A nanobody against the CcgAII protein

The surface that this nanobody covered on CcgAII, a protein from Enterobacteriaceae, was made of short stretches of helix and the loops beside them. It mixed greasy leucine, isoleucine and aromatic side chains with several acidic ones. Everything shown here, structures and binding effects alike, was predicted by computer, and none of it was measured.

The target sequence was: MSDTVLDNNLRTQFNDISKRIMPMCGLIYELYQQRFSVEIDSVIDALPIAEREFALELARNEFDYLSLSERETQIQDFREDGLCSHGLDPDCCPCGCGM

The starting nanobody was: EVQLVESGGGLVQAGDSLRLSCTASGRTLSGEFVAWFRQAPGKEREFVSVIKASRGYTDYADSVRGRFSISADSAKNTVYLQMNSLKPEDTAVYYCAVAKYSAQLVTQPDSPEDHWGQGTQVTVSS

Folding the sequences together gives this model.
């Protein structure tokens, strides 16, 4: 597969994932970053090793991908502000994080 | 010390436009989330719009989508809210706020890490 075809296929796939996830996150941009990046990890893990660096760079530069450690830092910052891992008040989180 | 100053409010007629400004000192806005909120008398403060200029990200409350536009001038460390087709229902004090994360603005707008302006009054007469 040529690099141009790989690039277009990956960009299309990442864009489709982003468009599906963004509306589900309401106004919490960090929730988009968390959910998108988890799915991107799965996509990258399924790629040939030679393609992974390109895919990661594309996700970072065009889609605001965060690594696992970056996501953990973000969740820690939420915890310090009294927010759940979804960036919400734990008592009001639809996922029941305060329960 | 971080300070946010809102300006551009006033008394206008329904259908008119206004442009609000939020200028910061002590903190660079382009890498942060900056949001406009409004509060009408007797009502809770509500989200209006948000921007993260460094990422080209904007969003709007459904009640203003298509009528309001948020933008930034990083050189002036200023965020703007262009309000078109104003309605009496838009009457409120408008506040800007800045935070590292959008979650801090949307979920806990009174968080100690949030920085708020003093507000600017917008009044739309019928």
């Amino acid at each position: 597969m040529s690099d141009t075809v790989l690039d277009n296929n990956l960009r299309t796939q990442f864009n489709d994932i982003s468009k599906r996830i963004m509306p589900m996150c309401g106004l919490i941009y960090e929730l988009y970053q968390q959910r998108f990046s988890v799915e991107i990890d799965s996509v990258i893990d399924a790629l040939p090793i030679a393609e992974r660096e390109f895919a990661l760079e594309l996700a970072r530069n065009e889609f605001d991908y965060l690594s696992l450690s970056e996501r953990e830092t973000q969740i820690q910052d939420f915890r310090e502000d009294g927010l759940c891992s979804h960036g919400l008040d734990p008592d009001c989180c639809p996922c029941g994080c305060g329960m | 010390e971080v300070q946010l100053v809102e300006s551009g409010g006033g008394l206008v007629q329904a259908g008119d436009s206004l442009r609000l400004s939020c200028t910061a000192s002590g903190r660079t806005l382009s890498g942060e989330f900056v949001a406009w909120f409004r509060q009408a008398p007797g009502k809770e403060r509500e989200f209006v719009s948000v921007i993260k200029a460094s990422r080209g990200y904007t969003d709007y409350a459904d009640s203003v989508r298509g009528r309001f536009s948020i933008s930034a001038d990083s050189a002036k460390n200023t965020v703007y809210l262009q309000m078109n087709s104003l309605k009496p229902e838009d009457t409120a004090v408008y506040y800007c706020a800045v935070a590292k994360y959008s979650a801090q603005l949307v979920t806990q707008p009174d968080s100690p890490e949030d920085h708020w302006g003093q507000g600017t009054q917008v009044t739309v007469s019928s």

Residues are numbered sequentially along each chain, without an antibody numbering scheme. At the outset, the binder's CDR3 loop lay across target residues L27 to E30 and a second patch running from Q74 to D89. CDR1, CDR2 and a framework residue met the target's L27, Y29 and D64. A script chose the substitutions, and each variant was built on and compared with the best design so far, which we will call the template.

Variant 1. Of the two, the template and the K100D variant, the better predicted binder was the template, by a wide margin. Binder K100, in CDR3, had formed a salt bridge with target D77. The variant could not be placed reliably on the target, but the likely trouble was that aspartate turned an attraction into a repulsion.

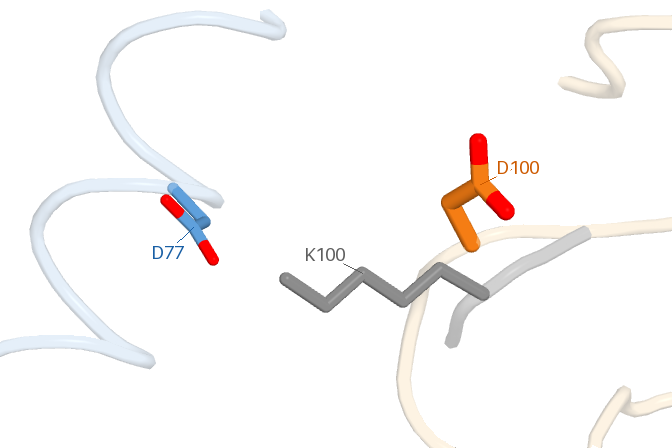
K100D near target D77, with the variant laid onto the earlier pose, the old side chain in gray, the new in orange and target residues in blue. In every panel, a dashed line is a polar contact in that particular model; a bond that most other predictions lack is treated as absent in the text.

Variant 2. The Y101F form of the binder was predicted to grip the target far less tightly. This CDR3 tyrosine had rested against the target's E30, Q74, D77 and F78 and hydrogen-bonded to D77. Phenylalanine lacks only the hydroxyl, yet no dependable binding arrangement emerged, which suggested that this small polar group helped anchor the loop.

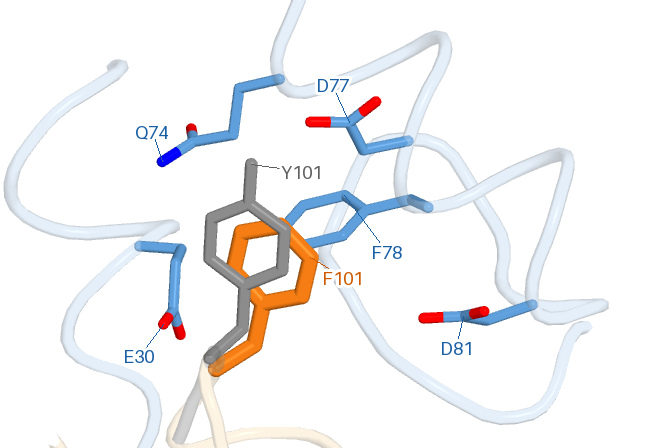
Y101F with target E30, Q74, D77, F78 and D81.

Variant 3. For F33M together with Y101L, the computed change in binding was a large decrease. Binder F33, in CDR1, had leaned on target Y29. The pair removed two aromatic rings and the hydroxyl at 101, and the resulting complex was too uncertain to read. The blame could not be divided from this variant alone.

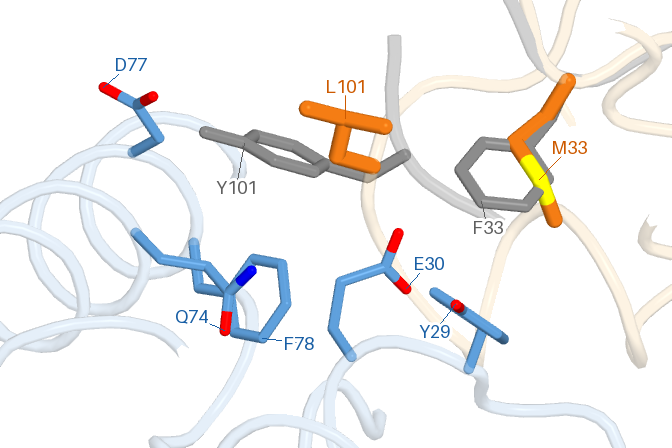
F33M and Y101L, laid onto the earlier pose, with target Y29, E30, Q74, D77 and F78.

Variant 4. Once Y101W and E113Y were introduced, the nanobody became a much weaker binder in the prediction. Binder E113, in CDR3, had sat near the like charge of target D81, so neutralizing it might have helped. Tryptophan, however, is bulkier than tyrosine and offers its hydrogen bond from a different place. With no trustworthy structure, neither substitution could be judged separately.

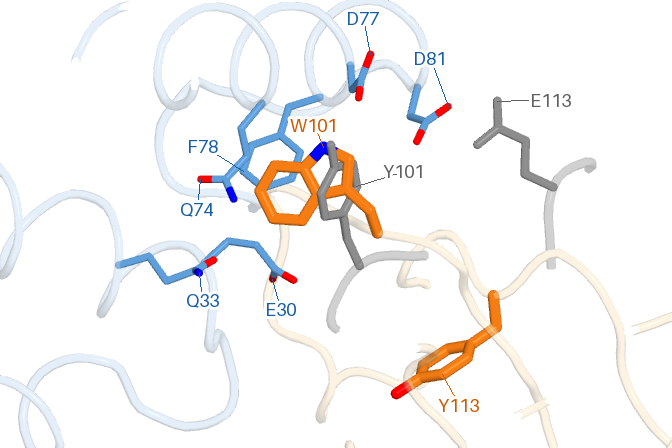
Y101W and E113Y, laid onto the earlier pose, with target E30, Q33, Q74, D77, F78 and D81.

Variant 5. The predicted binding call for A103Q was a large loss. This CDR3 alanine had nestled among the target's I28, F78 and G87, with its backbone hydrogen-bonded to E30. The variant found no convincing way to sit, probably because a long polar side chain did not fit a snug, mostly nonpolar space.

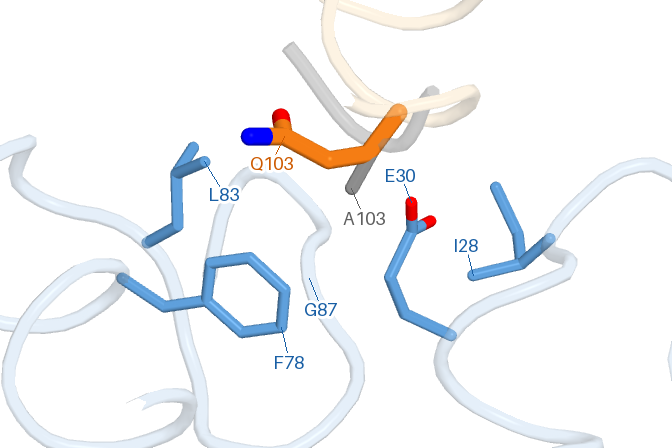
A103Q with target I28, E30, F78, L83 and G87.

Variant 6. In this binder, T107A with Q108R boosted predicted binding. Both lay in CDR3. T107 had contacted the target's L83, L88 and D89 and hydrogen-bonded to the backbone of G87, whereas alanine only grazed those residues. At 108, arginine kept glutamine's contact with target L83 and added hydrogen bonds to the backbone of D81 and G82. A long, positive hydrogen-bond donor plausibly suited this acidic region, although neither substitution was tried alone. The pair became part of the template.

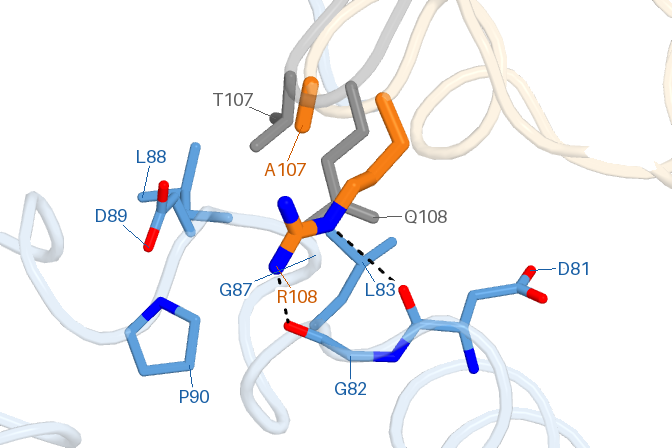
T107A and Q108R with target D81, G82, L83, G87, L88, D89 and P90.

Variant 7. Between the new template and its S102G variant, the prediction strongly favored the template. Binder S102, in CDR3, had hydrogen-bonded to the backbone of target L27 and Y29, and to E30 through both its side chain and its backbone. Glycine gave no reliable complex. It removed the hydroxyl and may also have loosened the loop.

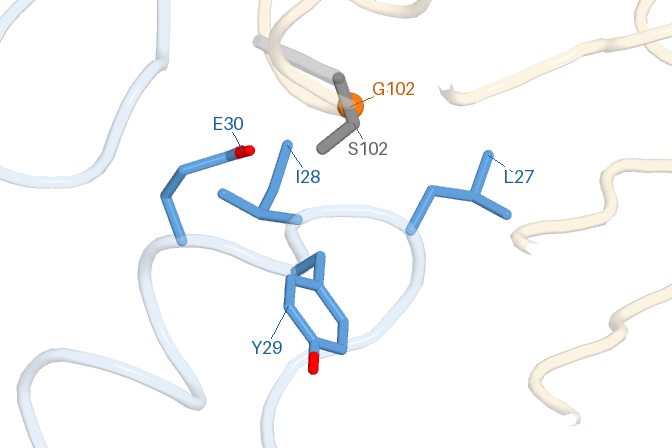
S102G with target L27, I28, Y29 and E30.

Variant 8. The A107V form was expected to hold the target far less tightly. The binder's alanine had just brushed target L83, G87, L88 and D89, and with valine the binding mode became uncertain. Crowding was possible, but the similarly sized threonine had fitted here in the starting design, so size alone did not explain the result.

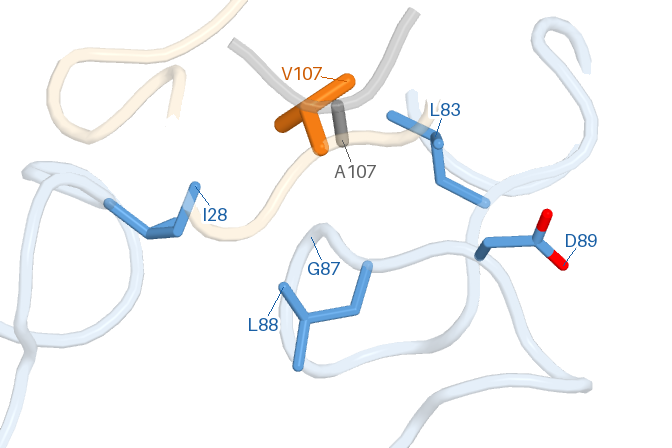
A107V, laid onto the earlier pose, with target I28, L83, G87, L88 and D89.

Variant 9. For D59N, the modelled change in binding was an increase. This CDR2 residue stayed against target L27, and as asparagine it also hydrogen-bonded to the backbone of G26. An amide can donate to a backbone carbonyl where a charged aspartate cannot, which may explain the gain. Elsewhere, binder K52 gained a salt bridge with target D64 and binder Y57 reached target M22, while binder S102 lost its bond to target L27. D59N was carried forward.

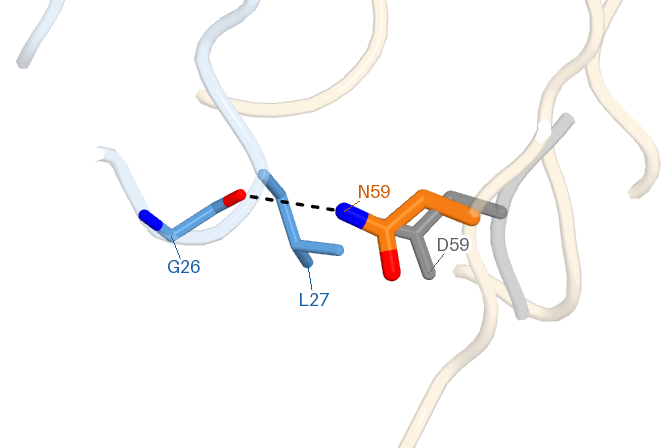
D59N with target G26 and L27.

Variant 10. Once S102L was introduced, the design became a weaker predicted binder. Leucine lay against target Y29 and kept the backbone bond to E30, but gave up serine's side-chain hydrogen bonds. Binder N59 also lost its bond to target G26, and binder V106 and R108 slipped off target L27 and G82, respectively. Taken with the glycine result, this pointed to the serine hydroxyl as what the site needed.

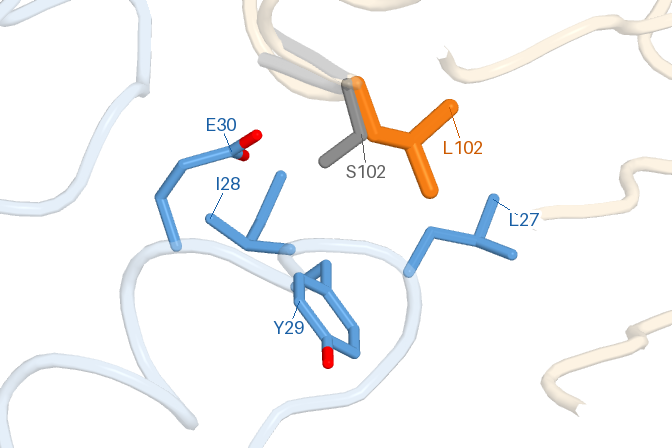
S102L with target L27, I28, Y29 and E30.

Variant 11. The computed call for F33Y with Y57R was a loss of binding. In CDR1, the new tyrosine only skimmed target Y29 and E30, where phenylalanine had sat firmly against Y29. In CDR2, arginine kept contact with target Y29, hydrogen-bonded to it and formed a salt bridge with D64, but lost tyrosine's contact with M22. Binder K52 meanwhile lost its own bridge to target D64. The pair may simply have swapped one salt bridge for another at the cost of packing.

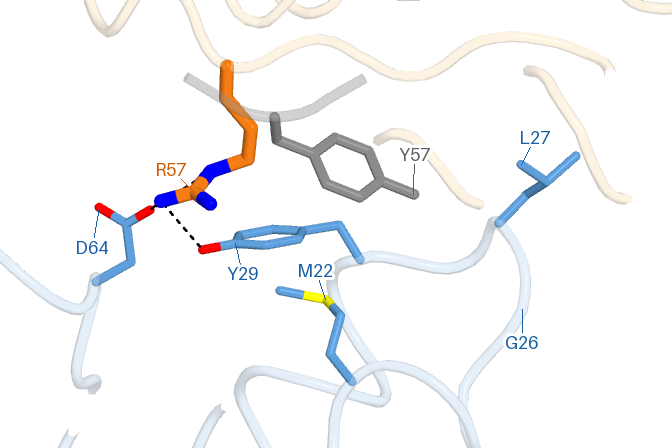
Y57R with target M22, G26, L27, Y29 and D64.

Variant 12. In this binder, D114N raised predicted binding. Neither residue at this CDR3 position kept steady contact with the target, so local contacts did not explain it. Elsewhere, binder S102 regained its bond to the backbone of target L27, binder S111 hydrogen-bonded to target D81, and binder R108 traded packing against target G82 for D89. Shedding a negative charge near an acidic target may have helped, or the loop may have settled differently. D114N joined the template.

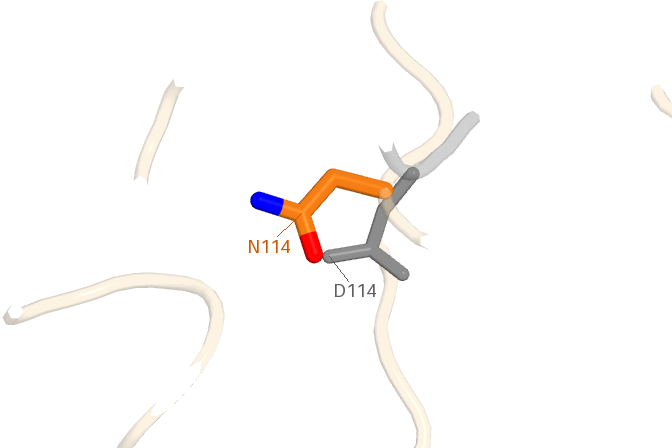
D114N, with no target residue close enough to be drawn.

Variant 13. Of the template and the Y101L variant, the template was predicted to be by far the better binder. Leucine still touched target E30 and F78, but lost Q74 and D77, including the hydrogen bond. Binder A107 gained contact with target L83, while binder S102 and S111 lost their bonds to target L27 and D81. Nonpolar bulk alone apparently could not stand in for tyrosine.

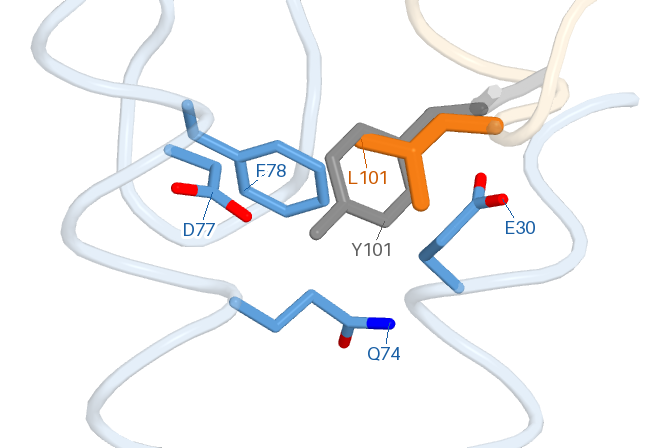
Y101L with target E30, Q74, D77 and F78.

Variant 14. The Y101F form of the current template was predicted to grip the target much less tightly. This time the contacts could be read, and the ring retained only target E30. The binder also lost the K100 salt bridge to target D77, the R108 packing against target D89 and the S111 bond to target D81. The hydroxyl thus seemed to position both the ring and the loop around it.

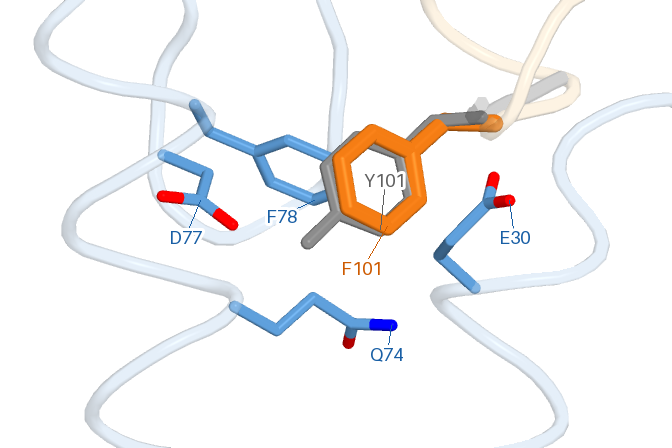
Y101F with target E30, Q74, D77 and F78.

Variant 15. For S111F, the expected change in binding was a decrease. This CDR3 serine had hydrogen-bonded to target D81, whereas phenylalanine merely lay against it, a poor partner for a carboxylate. Binder R108 also lost both the packing and the salt bridge it had made with target D89, suggesting that the ring disturbed its neighbors.

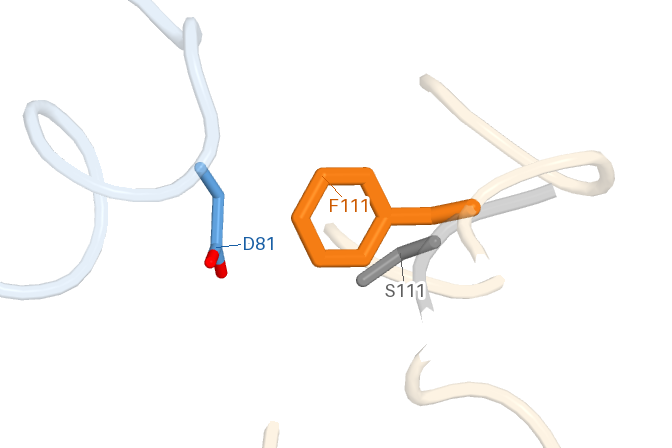
S111F with target D81.

Variant 16. Once Y101E and R108H were introduced, the nanobody became a far weaker binder in the model, with no credible placement on the target. Glutamate put a negative charge where tyrosine had met target E30 and D77. Histidine, shorter and mostly neutral, was unlikely to match arginine's bonds to the target's D81 and G82 backbone and to D89. Either could have done the damage.

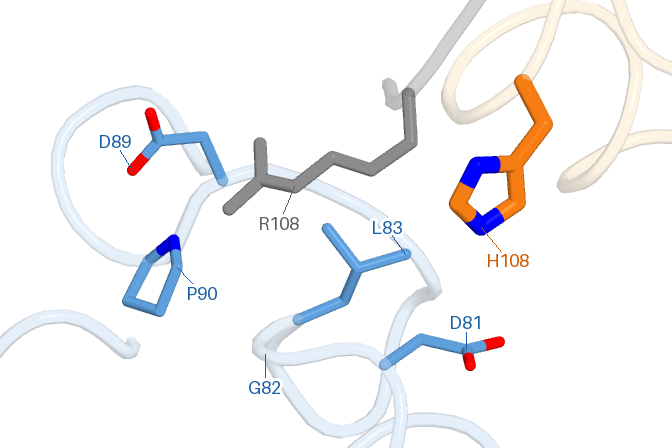
R108H with target D81, G82, L83, D89 and P90.

The best design overall was variant 12, carrying D59N, T107A, Q108R and D114N. It was predicted to bind far better than the starting nanobody, although its modelled interface was only moderately certain.

Its sequence was: EVQLVESGGGLVQAGDSLRLSCTASGRTLSGEFVAWFRQAPGKEREFVSVIKASRGYTNYADSVRGRFSISADSAKNTVYLQMNSLKPEDTAVYYCAVAKYSAQLVARPDSPENHWGQGTQVTVSS

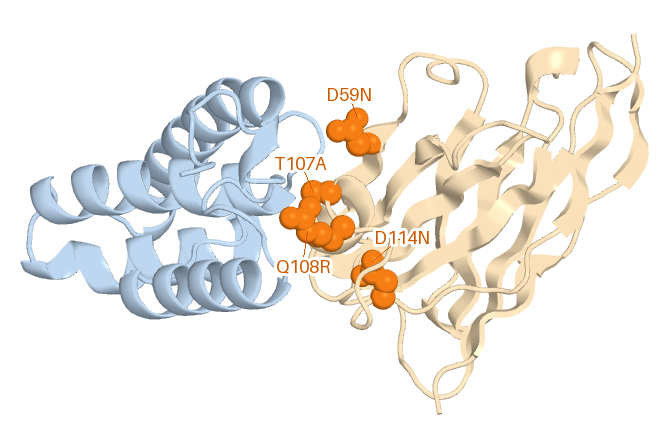
The final complex, with the target in pale blue, the binder in pale orange and the side chains that differ from the start as orange spheres.

So what did this target want? The predictions favored a closely fitted CDR3 core in the binder: a positive K100 and the hydroxyl-bearing ring of Y101 facing target D77, a small hydrogen-bonding S102 beside target L27 to E30, and a tiny A103 against target I28 and F78. Further along, they favored A107 paired with R108 at the target's D81 to D89 stretch, and a small donor, S111, for target D81. Neutral amides were preferred to aspartates at binder positions 59 and 114. The best design also kept its aromatic F33 and Y57 against target Y29, F47 and V106 against target L27, and K52 and R55 paired with target D64, though none of these was tested alone. The things to avoid, by these predictions, were negative charge facing the target's acids, larger side chains at binder positions 103 and 107, and nonpolar replacements for the hydroxyl-bearing residues at 101, 102 and 111.